The target is a DUF1330 domain-containing protein from Noviherbaspirillum pedocola.

Target sequence (residues cited without a prefix): MPNAYVVGKISVKDERKWVEYRNQVPATIAPWGGEVVFRGKKASDFAKENPYTDIVVIRFPSIEAAKAWEASPAYQSIIPLRQEAAEVMLTAYQA

Starting antibody Fv (heavy chain H:, light chain L:, each numbered sequentially): VH: EVQLVESGGGLVQPGGSLRLSCAASGFTFSKYQMHWVRQAPGKGLEWVAYIGTYNGRTSYADSVKGRFTISADTSKNTAYLQMNSLRAEDTAVYYCARMEYSGGGSGYFDYWGQGTLVTVSS VL: DIQMTQSPSSLSASVGDRVTITCRASQSISDYLAWYQQKPGKAPKLLIYSASTLQSGVPSRFSGSRSGTDFTLTISSLQPEDFATYYCQQDLVYPLTFGQGTKVEIK

Predicted structure:
Amino acid sequence: MPNAYVVGKISVKDERKWVEYRNQVPATIAPWGGEVVFRGKKASDFAKENPYTDIVVIRFPSIEAAKAWEASPAYQSIIPLRQEAAEVMLTAYQA
Amino acid sequence: EVQLVESGGGLVQPGGSLRLSCAASGFTFSKYQMHWVRQAPGKGLEWVAYIGTYNGRTSYADSVKGRFTISADTSKNTAYLQMNSLRAEDTAVYYCARMEYSGGGSGYFDYWGQGTLVTVSS
Amino acid sequence: DIQMTQSPSSLSASVGDRVTITCRASQSISDYLAWYQQKPGKAPKLLIYSASTLQSGVPSRFSGSRSGTDFTLTISSLQPEDFATYYCQQDLVYPLTFGQGTKVEIK
Repeated sequence: MPNAYVVGKISVKDERKWVEYRNQVPATIAPWGGEVVFRGKKASDFAKENPYTDIVVIRFPSIEAAKAWEASPAYQSIIPLRQEAAEVMLTAYQA
Repeated sequence: EVQLVESGGGLVQPGGSLRLSCAASGFTFSKYQMHWVRQAPGKGLEWVAYIGTYNGRTSYADSVKGRFTISADTSKNTAYLQMNSLRAEDTAVYYCARMEYSGGGSGYFDYWGQGTLVTVSS
Repeated sequence: DIQMTQSPSSLSASVGDRVTITCRASQSISDYLAWYQQKPGKAPKLLIYSASTLQSGVPSRFSGSRSGTDFTLTISSLQPEDFATYYCQQDLVYPLTFGQGTKVEIK
């Protein structure tokens, strides 16, 4: 089965709440086999402007696992914290 | 002090409709999921529905899909359960409950209302 | 959907007894399990969340554990106020599901 990748593009609004949210994400992805494989800050825009300053990439063993994670009670419960912490574009891609 | 107060239960005939309310106080309502859980007389607990007050996301038990609608009004700190096409098997005490989460991601119902009785009988 | 199978359905015990209630999930749910106590005419009360974490204000005679998909609630020395019905509940996926309950009665 092909892996799936959830890409979060992030513009932080509240640094303390962002750290709090980020620290809780690993526990929510683990039951679904999720693993954070990349975090970064934007260095340059090479073509067109990307308004987000940060990126995270989470690998899942399947698109079904990624979708189950996003819909899960655990992840849905931390969305209020995420909303206070940052503007986030969250997209799943299948390899 | 967190409080959840259900209202709107009563006697209704099969095929009828009823709207339950869950008035919340003592916490920031717009940061929580609100749930309905029911218990038929002498029976166990059955989860019915939830709403994320912060994003409007919902989910329903199969037994009520298409008949029940959960909603929330954050300006009134109140969740609602609209119950249509009621059946005898919908007879139960209906609880509203708040879902809290642990830092480890697990969710649980830390506060429950007192329950409101719905009786569906001819 | 994840089914939660609770055993026994009921038991009789005396004050001071050690009581064990088991709940089995139909698939892996990690530690996403809570235990509730319910007395007649009352709303359920949370005892344990995340399989083994004791809720604030709950007596230490209550404990929870997991082995694979089997979960256990233990009351180390049963007290008069512990005669009630107990429910497990998984919180990994919607729909949330409860075990059918275990009634603990006076012997």

All structures and binding effects described here are computed predictions, and none has been measured.

## Design 1: H:G105H and L:L96H

H:G105 in CDR-H3 only grazes the target's A74, and L:L96 in CDR-L3 only grazes P73. What does changing both to histidine do to predicted binding?

It weakens binding, so the starting design remains the running best. H:H105 rests against A27 and L:H96 against P73, but more contact need not mean a better fit. Polar rings may be costly to bury against these nonpolar residues, though either change could be responsible.

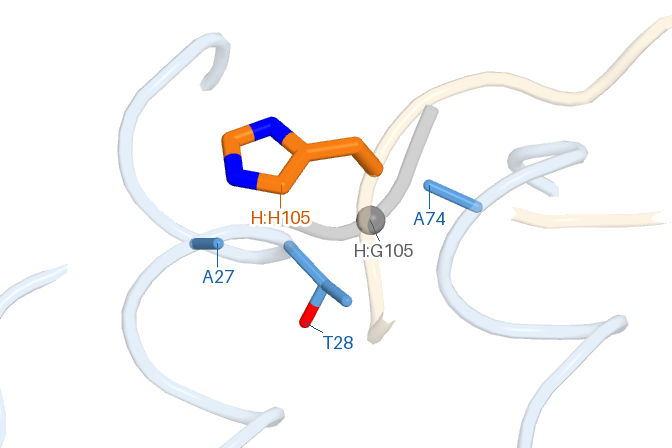
H:G105H near A27, T28 and A74, with the old side chain in gray, the new one in orange and target residues in blue. Here and below, any dashes link polar atoms that lie close in one sampled model; the description keeps to bonds found in a majority of the models.

## Design 2: H:Y54L

H:Y54 in CDR-H2 hydrogen-bonds to the backbone of Q76 and lies against I79 and P80. Is the H:Y54L variant predicted to bind better or worse than the running best?

Much worse, and the model can no longer place the antibody reliably. Leucine is hydrophobic, but it has neither a broad ring nor a hydroxyl. This stretch of target helix probably favors a side chain that offers both packing and a hydrogen bond.

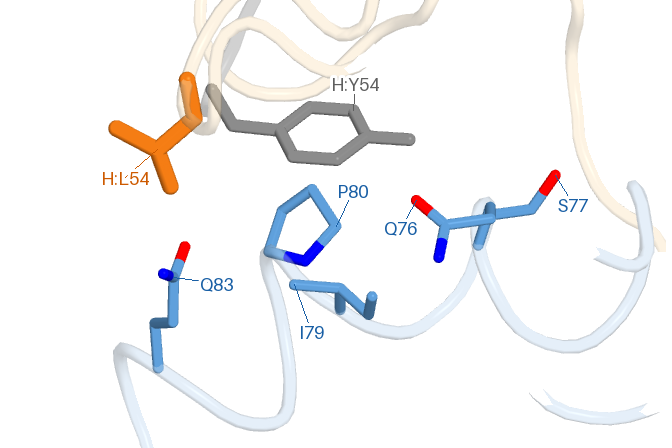
H:Y54L with target residues Q76, S77, I79, P80 and Q83.

## Design 3: H:Q33L and L:L92M

H:Q33 in CDR-H1 hydrogen-bonds to S77, while L:L92 in CDR-L3 sits against P31 and W32 in a target loop. Is predicted binding enhanced by H:Q33L together with L:L92M?

No, it is greatly diminished, and the binding geometry becomes uncertain. Leucine cannot make the glutamine's hydrogen bond, and flexible methionine may fit the loop less snugly than branched leucine. The two effects cannot be separated here.

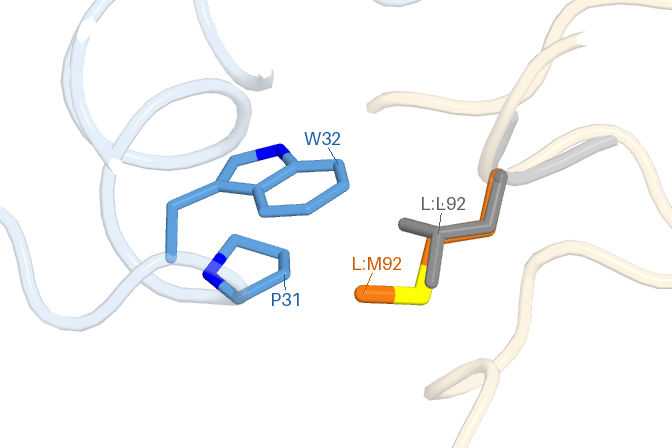
L:L92M with target residues P31 and W32.

## Design 4: H:K31R and L:L92G

H:K31 in CDR-H1 forms a salt bridge with E84, and L:L92 covers P31 and W32. Is the pairing of H:K31R with L:L92G expected to be affinity-enhancing or affinity-reducing?

It is expected to be strongly reducing, and no dependable arrangement of the complex emerges. Arginine keeps the positive charge, whereas glycine removes a hydrophobic side chain and loosens the backbone. That makes L:L92G the likelier cause, although arginine is not cleared.

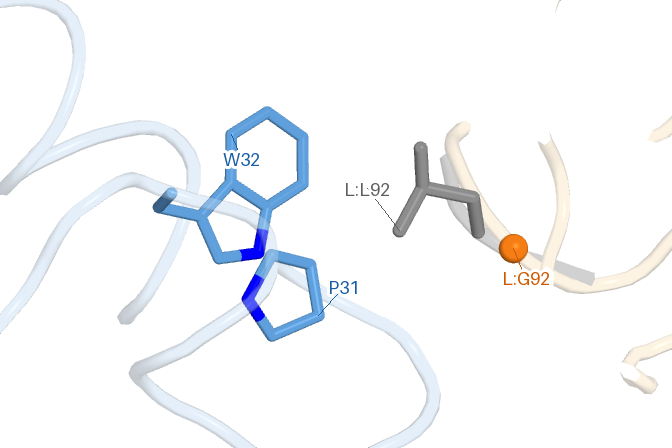
L:L92G with target residues P31 and W32.

## Design 5: L:S30Y

L:S30 in CDR-L1 makes no lasting contact with the target. Would L:S30Y help or hurt the modelled interaction?

It helps, and this design becomes the running best. The tyrosine reaches P31, which serine did not. Aromatic rings stack well against proline, so the gain probably comes from extending an existing hydrophobic patch without giving up a contact.

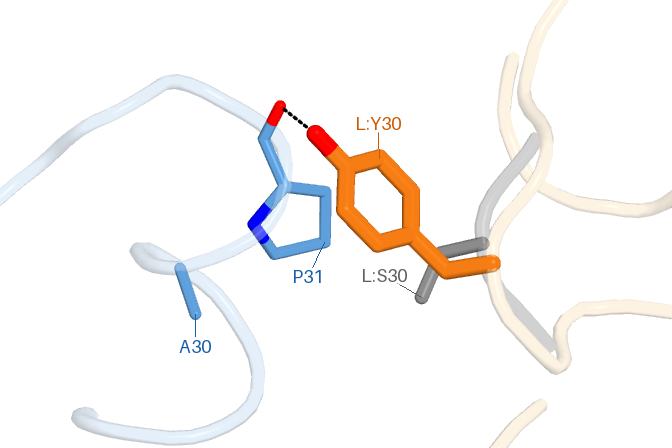
L:S30Y with target residues A30 and P31.

## Design 6: L:Y94H

L:Y94 in CDR-L3 leans against P73. Is it true, as a colleague might think, that the L:Y94H variant is predicted to bind more poorly than the running best?

Yes, the colleague is right about the prediction. Histidine still meets P73, but its smaller, more polar ring probably covers the proline less well. Keeping a contact does not guarantee keeping its quality.

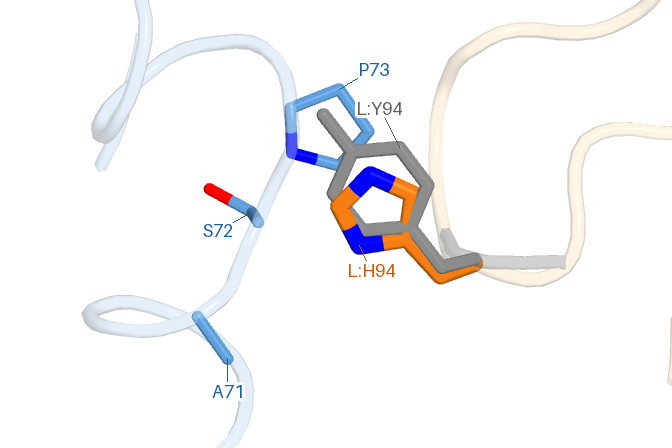
L:Y94H with target residues A71, S72 and P73.

## Design 7: H:Y54P and L:Y30R

H:Y54 engages the Q76 backbone, I79 and P80, and the recently added L:Y30 rests against P31. What do H:Y54P and L:Y30R together do to predicted binding?

They weaken it severely, leaving the antibody's placement in doubt. Proline lacks the tyrosine's reach and hydroxyl and may distort CDR-H2, while arginine brings charge to a nonpolar contact. The result agrees with design 2, but the share of each change is unknown.

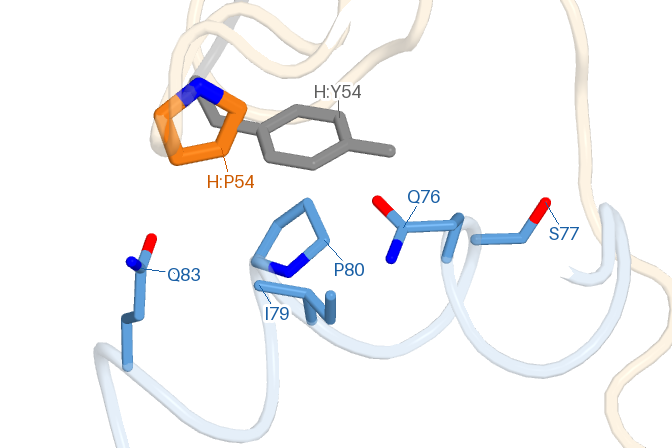
H:Y54P with target residues Q76, S77, I79, P80 and Q83.

## Design 8: H:Y101F and H:S102V

In CDR-H3, H:Y101 touches A74, S77 and I78, while H:S102 has no consistent target partner. Suppose you are deciding whether to order the variant with H:Y101F and H:S102V. Is it predicted to bind better or worse than the running best?

Better, and both changes are carried forward. H:F101 lies against P73, A74 and S77, while H:V102 still makes no regular contact. H:Q33 gains a hydrogen bond to the P73 backbone, the H:G104 backbone gains one to Q24, and L:Y32 loses its bond to the A27 backbone.

Dropping the hydroxyl may let the ring settle differently against the helix, and valine may steady the loop. Neither change can claim the gain alone.

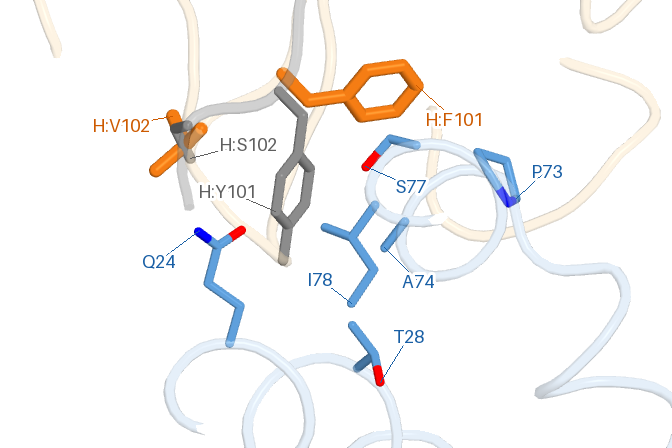
H:Y101F and H:S102V with target residues Q24, T28, P73, A74, S77 and I78.

## Design 9: H:R57Q and H:G105L

H:R57 in CDR-H2 forms a salt bridge with E70 and touches A71, while H:G105 just brushes A74. Does combining H:R57Q with H:G105L enhance predicted binding?

No, it is sharply diminished. H:Q57 loses both contacts and only skims Q76, while H:L105 reaches A27. The lost charge pair is a plausible cause. However, both designs that enlarge H:G105 fare worse, so bulk in this loop may contribute too.

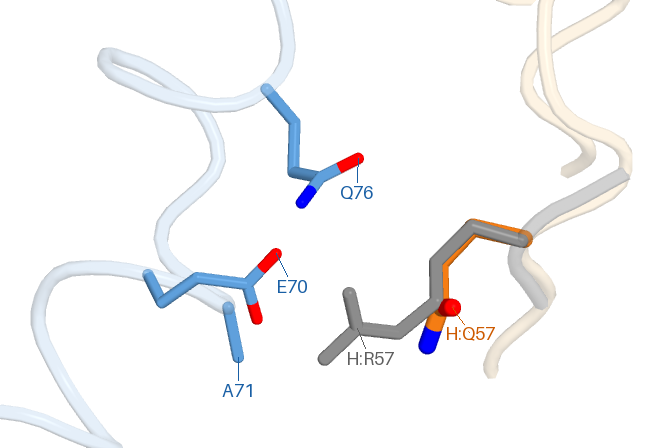
H:R57Q with target residues E70, A71 and Q76.

## Design 10: L:Y32F

L:Y32 in CDR-L1 lies against P31. Is L:Y32F expected to raise affinity or lower it?

It is expected to do neither, and the running best keeps its tyrosine. Phenylalanine preserves the P31 contact. The hydrogen bond to A27 already disappeared in design 8, so the ring probably supplies what matters here.

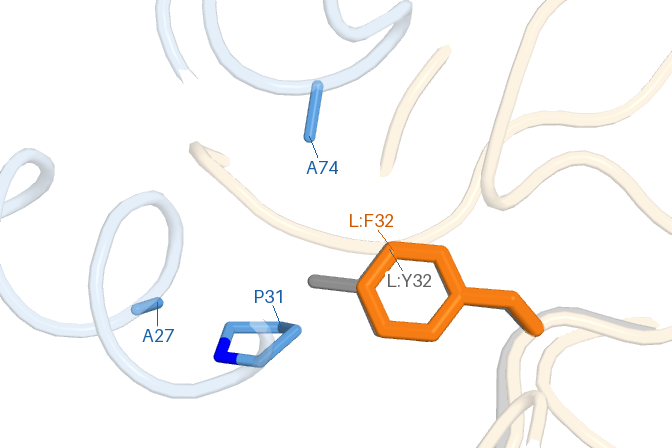
L:Y32F with target residues A27, P31 and A74.

## Design 11: H:N55R

H:N55 in CDR-H2 hydrogen-bonds to Q76. Would H:N55R help or hurt the predicted interaction?

It hurts a great deal. The arginine finds no stable partner, and the effects spread. H:Y54 loses its hydrogen bonds to the Q76 backbone and to Q83, and H:Q33 loses its bond to the P73 backbone.

New packing of H:Y54 against Q83 and H:R57 against Q76 does not compensate. The short asparagine seems to help align a network that a long, charged side chain disturbs.

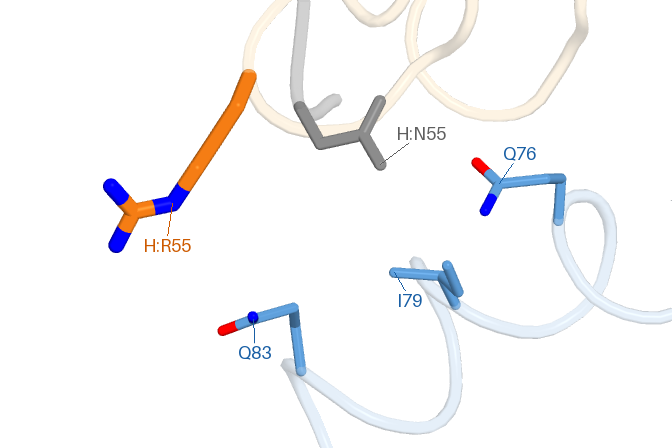
H:N55R with target residues Q76, I79 and Q83.

## Design 12: L:Y94E

L:Y94 still rests against P73. A colleague suspects that L:Y94E is predicted to bind more poorly than the running best. Is that so?

Yes, far more poorly, and the model settles on no trustworthy complex. Glutamate removes the ring and puts a negative charge beside a nonpolar residue. Taken with the milder loss for histidine, this suggests that P73 favors a large, uncharged aromatic partner.

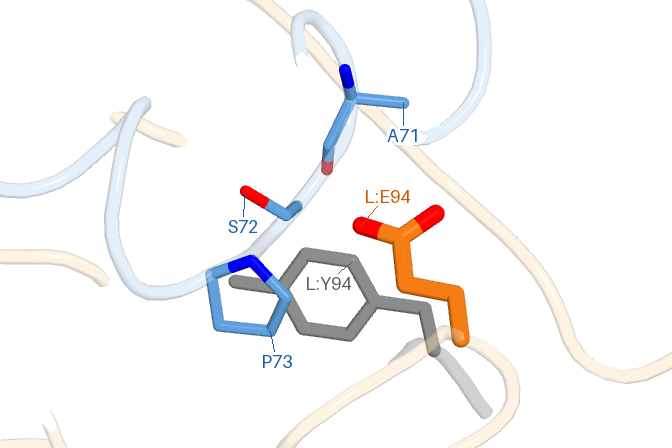
L:Y94E with target residues A71, S72 and P73.

## Design 13: H:Y50L

H:Y50 in CDR-H2 makes only slight contact with Q76. What does H:Y50L do to predicted binding?

It weakens binding greatly, and the antibody's position becomes uncertain. So slight a contact does not explain the loss. The tyrosine may support neighboring binding residues in a way leucine cannot.

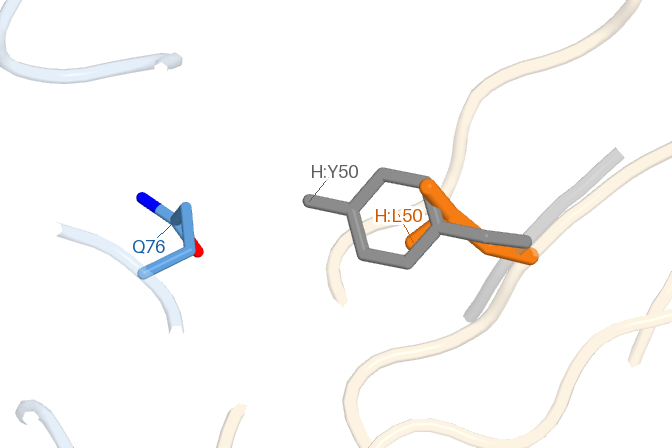
H:Y50L with target residue Q76.

## Design 14: L:L92S

L:L92 nestles against P31 and W32. If you were to order the L:L92S variant, should you expect better or worse binding than from the running best?

Predicted binding is much worse, with no reliable binding geometry. Small, polar serine probably leaves the proline and tryptophan poorly covered. Unlike designs 3 and 4, this one isolates the position, and all three are consistent with a preference for leucine's size and shape.

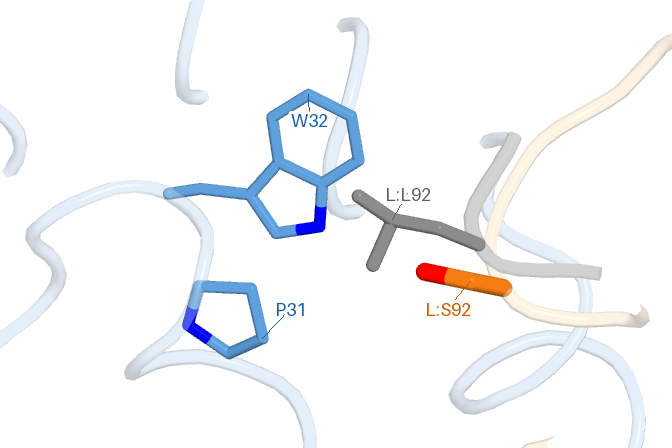
L:L92S with target residues P31 and W32.

## Design 15: H:F101Y and H:G104I

H:F101 contacts P73, A74 and S77, and the H:G104 backbone hydrogen-bonds to Q24. Is predicted binding enhanced by restoring tyrosine with H:F101Y while adding H:G104I?

No, it falls steeply. H:Y101 keeps only S77, and H:I104 has no persistent contact, so the bond to Q24 is gone. H:Q33 also loses its bond to the P73 backbone, while L:Y32 picks up A74. Isoleucine may prevent a loop shape that glycine allows, but the restored hydroxyl could matter as well.

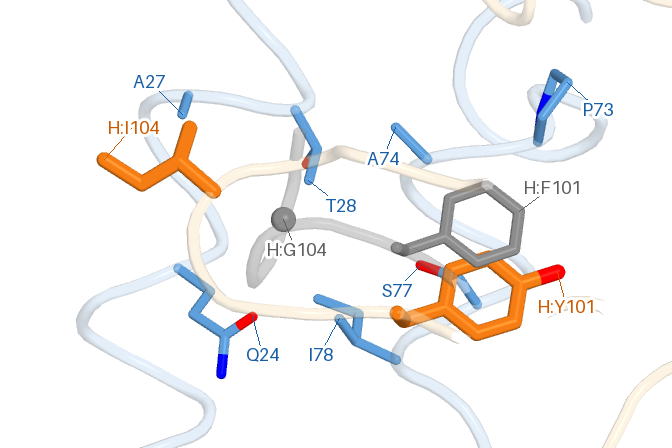
H:F101Y and H:G104I with target residues Q24, A27, T28, P73, A74, S77 and I78.

## Design 16: L:D91S

L:D91 in CDR-L3 has only marginal contact with P73. Is L:D91S expected to be affinity-enhancing or affinity-reducing?

It is expected to be enhancing, and it joins the running best. Serine's contact with P73 is just as marginal, so direct contacts do not explain the gain. One possibility is that removing a charge near the interface lowers the cost of shedding water on binding.

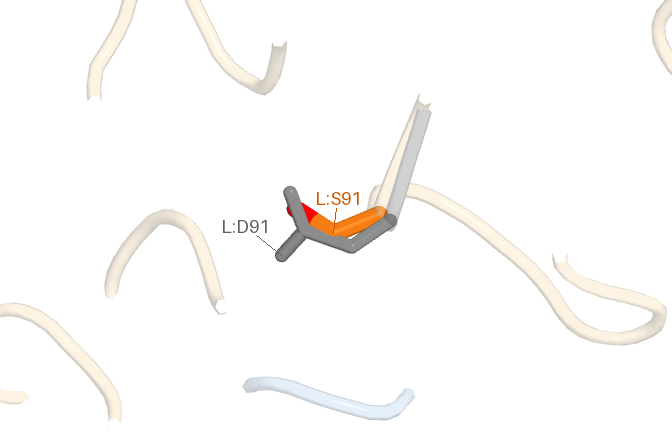
L:D91S, with no target residue close enough to be drawn.

## Design 17: H:Y50F and H:G104I

H:Y50 lightly touches Q76, and H:G104 makes its backbone hydrogen bond to Q24. Would H:Y50F with H:G104I help or hurt the modelled interaction?

They hurt badly, and neither is kept. H:F50 has no lasting target contact, and H:I104 meets A27 but loses the bond to Q24. As in design 15, H:Q33 loses its bond to the P73 backbone and L:Y32 gains A74. The repeated pattern points toward H:G104I, although losing the H:Y50 hydroxyl may also count.

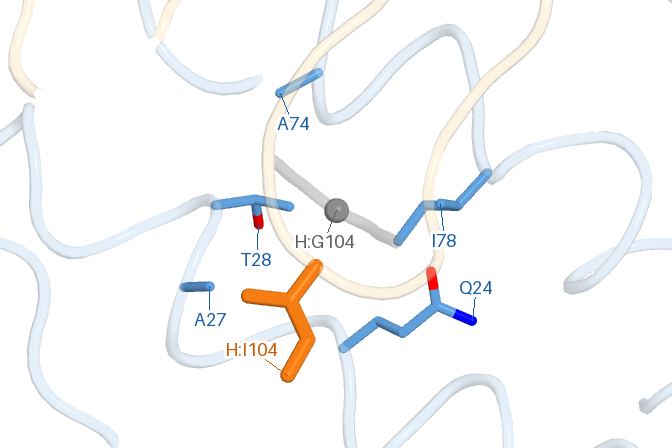
H:G104I with target residues Q24, A27, T28, A74 and I78.

## What the predictions favor

The best design overall is design 16, which carries L:S30Y, H:Y101F, H:S102V and L:D91S. It is predicted to bind far better than the start, and its interface is modelled with confidence.

Final sequence: VH: EVQLVESGGGLVQPGGSLRLSCAASGFTFSKYQMHWVRQAPGKGLEWVAYIGTYNGRTSYADSVKGRFTISADTSKNTAYLQMNSLRAEDTAVYYCARMEFVGGGSGYFDYWGQGTLVTVSS VL: DIQMTQSPSSLSASVGDRVTITCRASQSIYDYLAWYQQKPGKAPKLLIYSASTLQSGVPSRFSGSRSGTDFTLTISSLQPEDFATYYCQQSLVYPLTFGQGTKVEIK

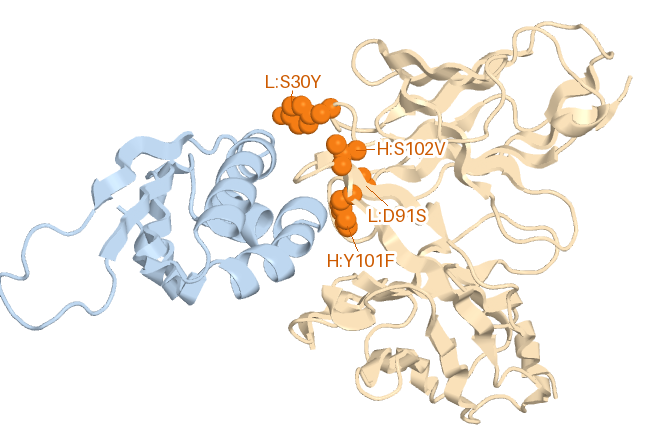
The whole final complex, with the target in pale blue, the binder in pale orange and the side chains that differ from the start as orange spheres.

The predictions favor rings and hydrophobic side chains over the target's prolines. At the P31 and W32 loop, L:L92 covers both residues, L:V93 touches W32, and L:Y30 lies against P31 and hydrogen-bonds to its backbone. Either tyrosine or phenylalanine serves at L:32. P73 is met by L:Y94 and H:F101, the latter adopted together with H:V102. H:Y54 covers I79 and P80.

Polar partners complete the modelled interface. The positive H:K31 and H:R57 pair with E84 and E70. H:N55 bonds to Q76, H:Y54 to the Q76 backbone and to Q83, H:Q33 to the P73 backbone, and the H:G104 backbone to Q24. Away from these direct contacts, tyrosine is favored at H:50 and neutral serine over aspartate at L:91.

The predictions argue against losing the tyrosine at H:54 or H:50, putting a small polar residue at L:92, placing histidine or glutamate at L:94, or putting arginine at H:55. They also caution against enlarging H:G104 or H:G105, though that evidence comes only from paired changes.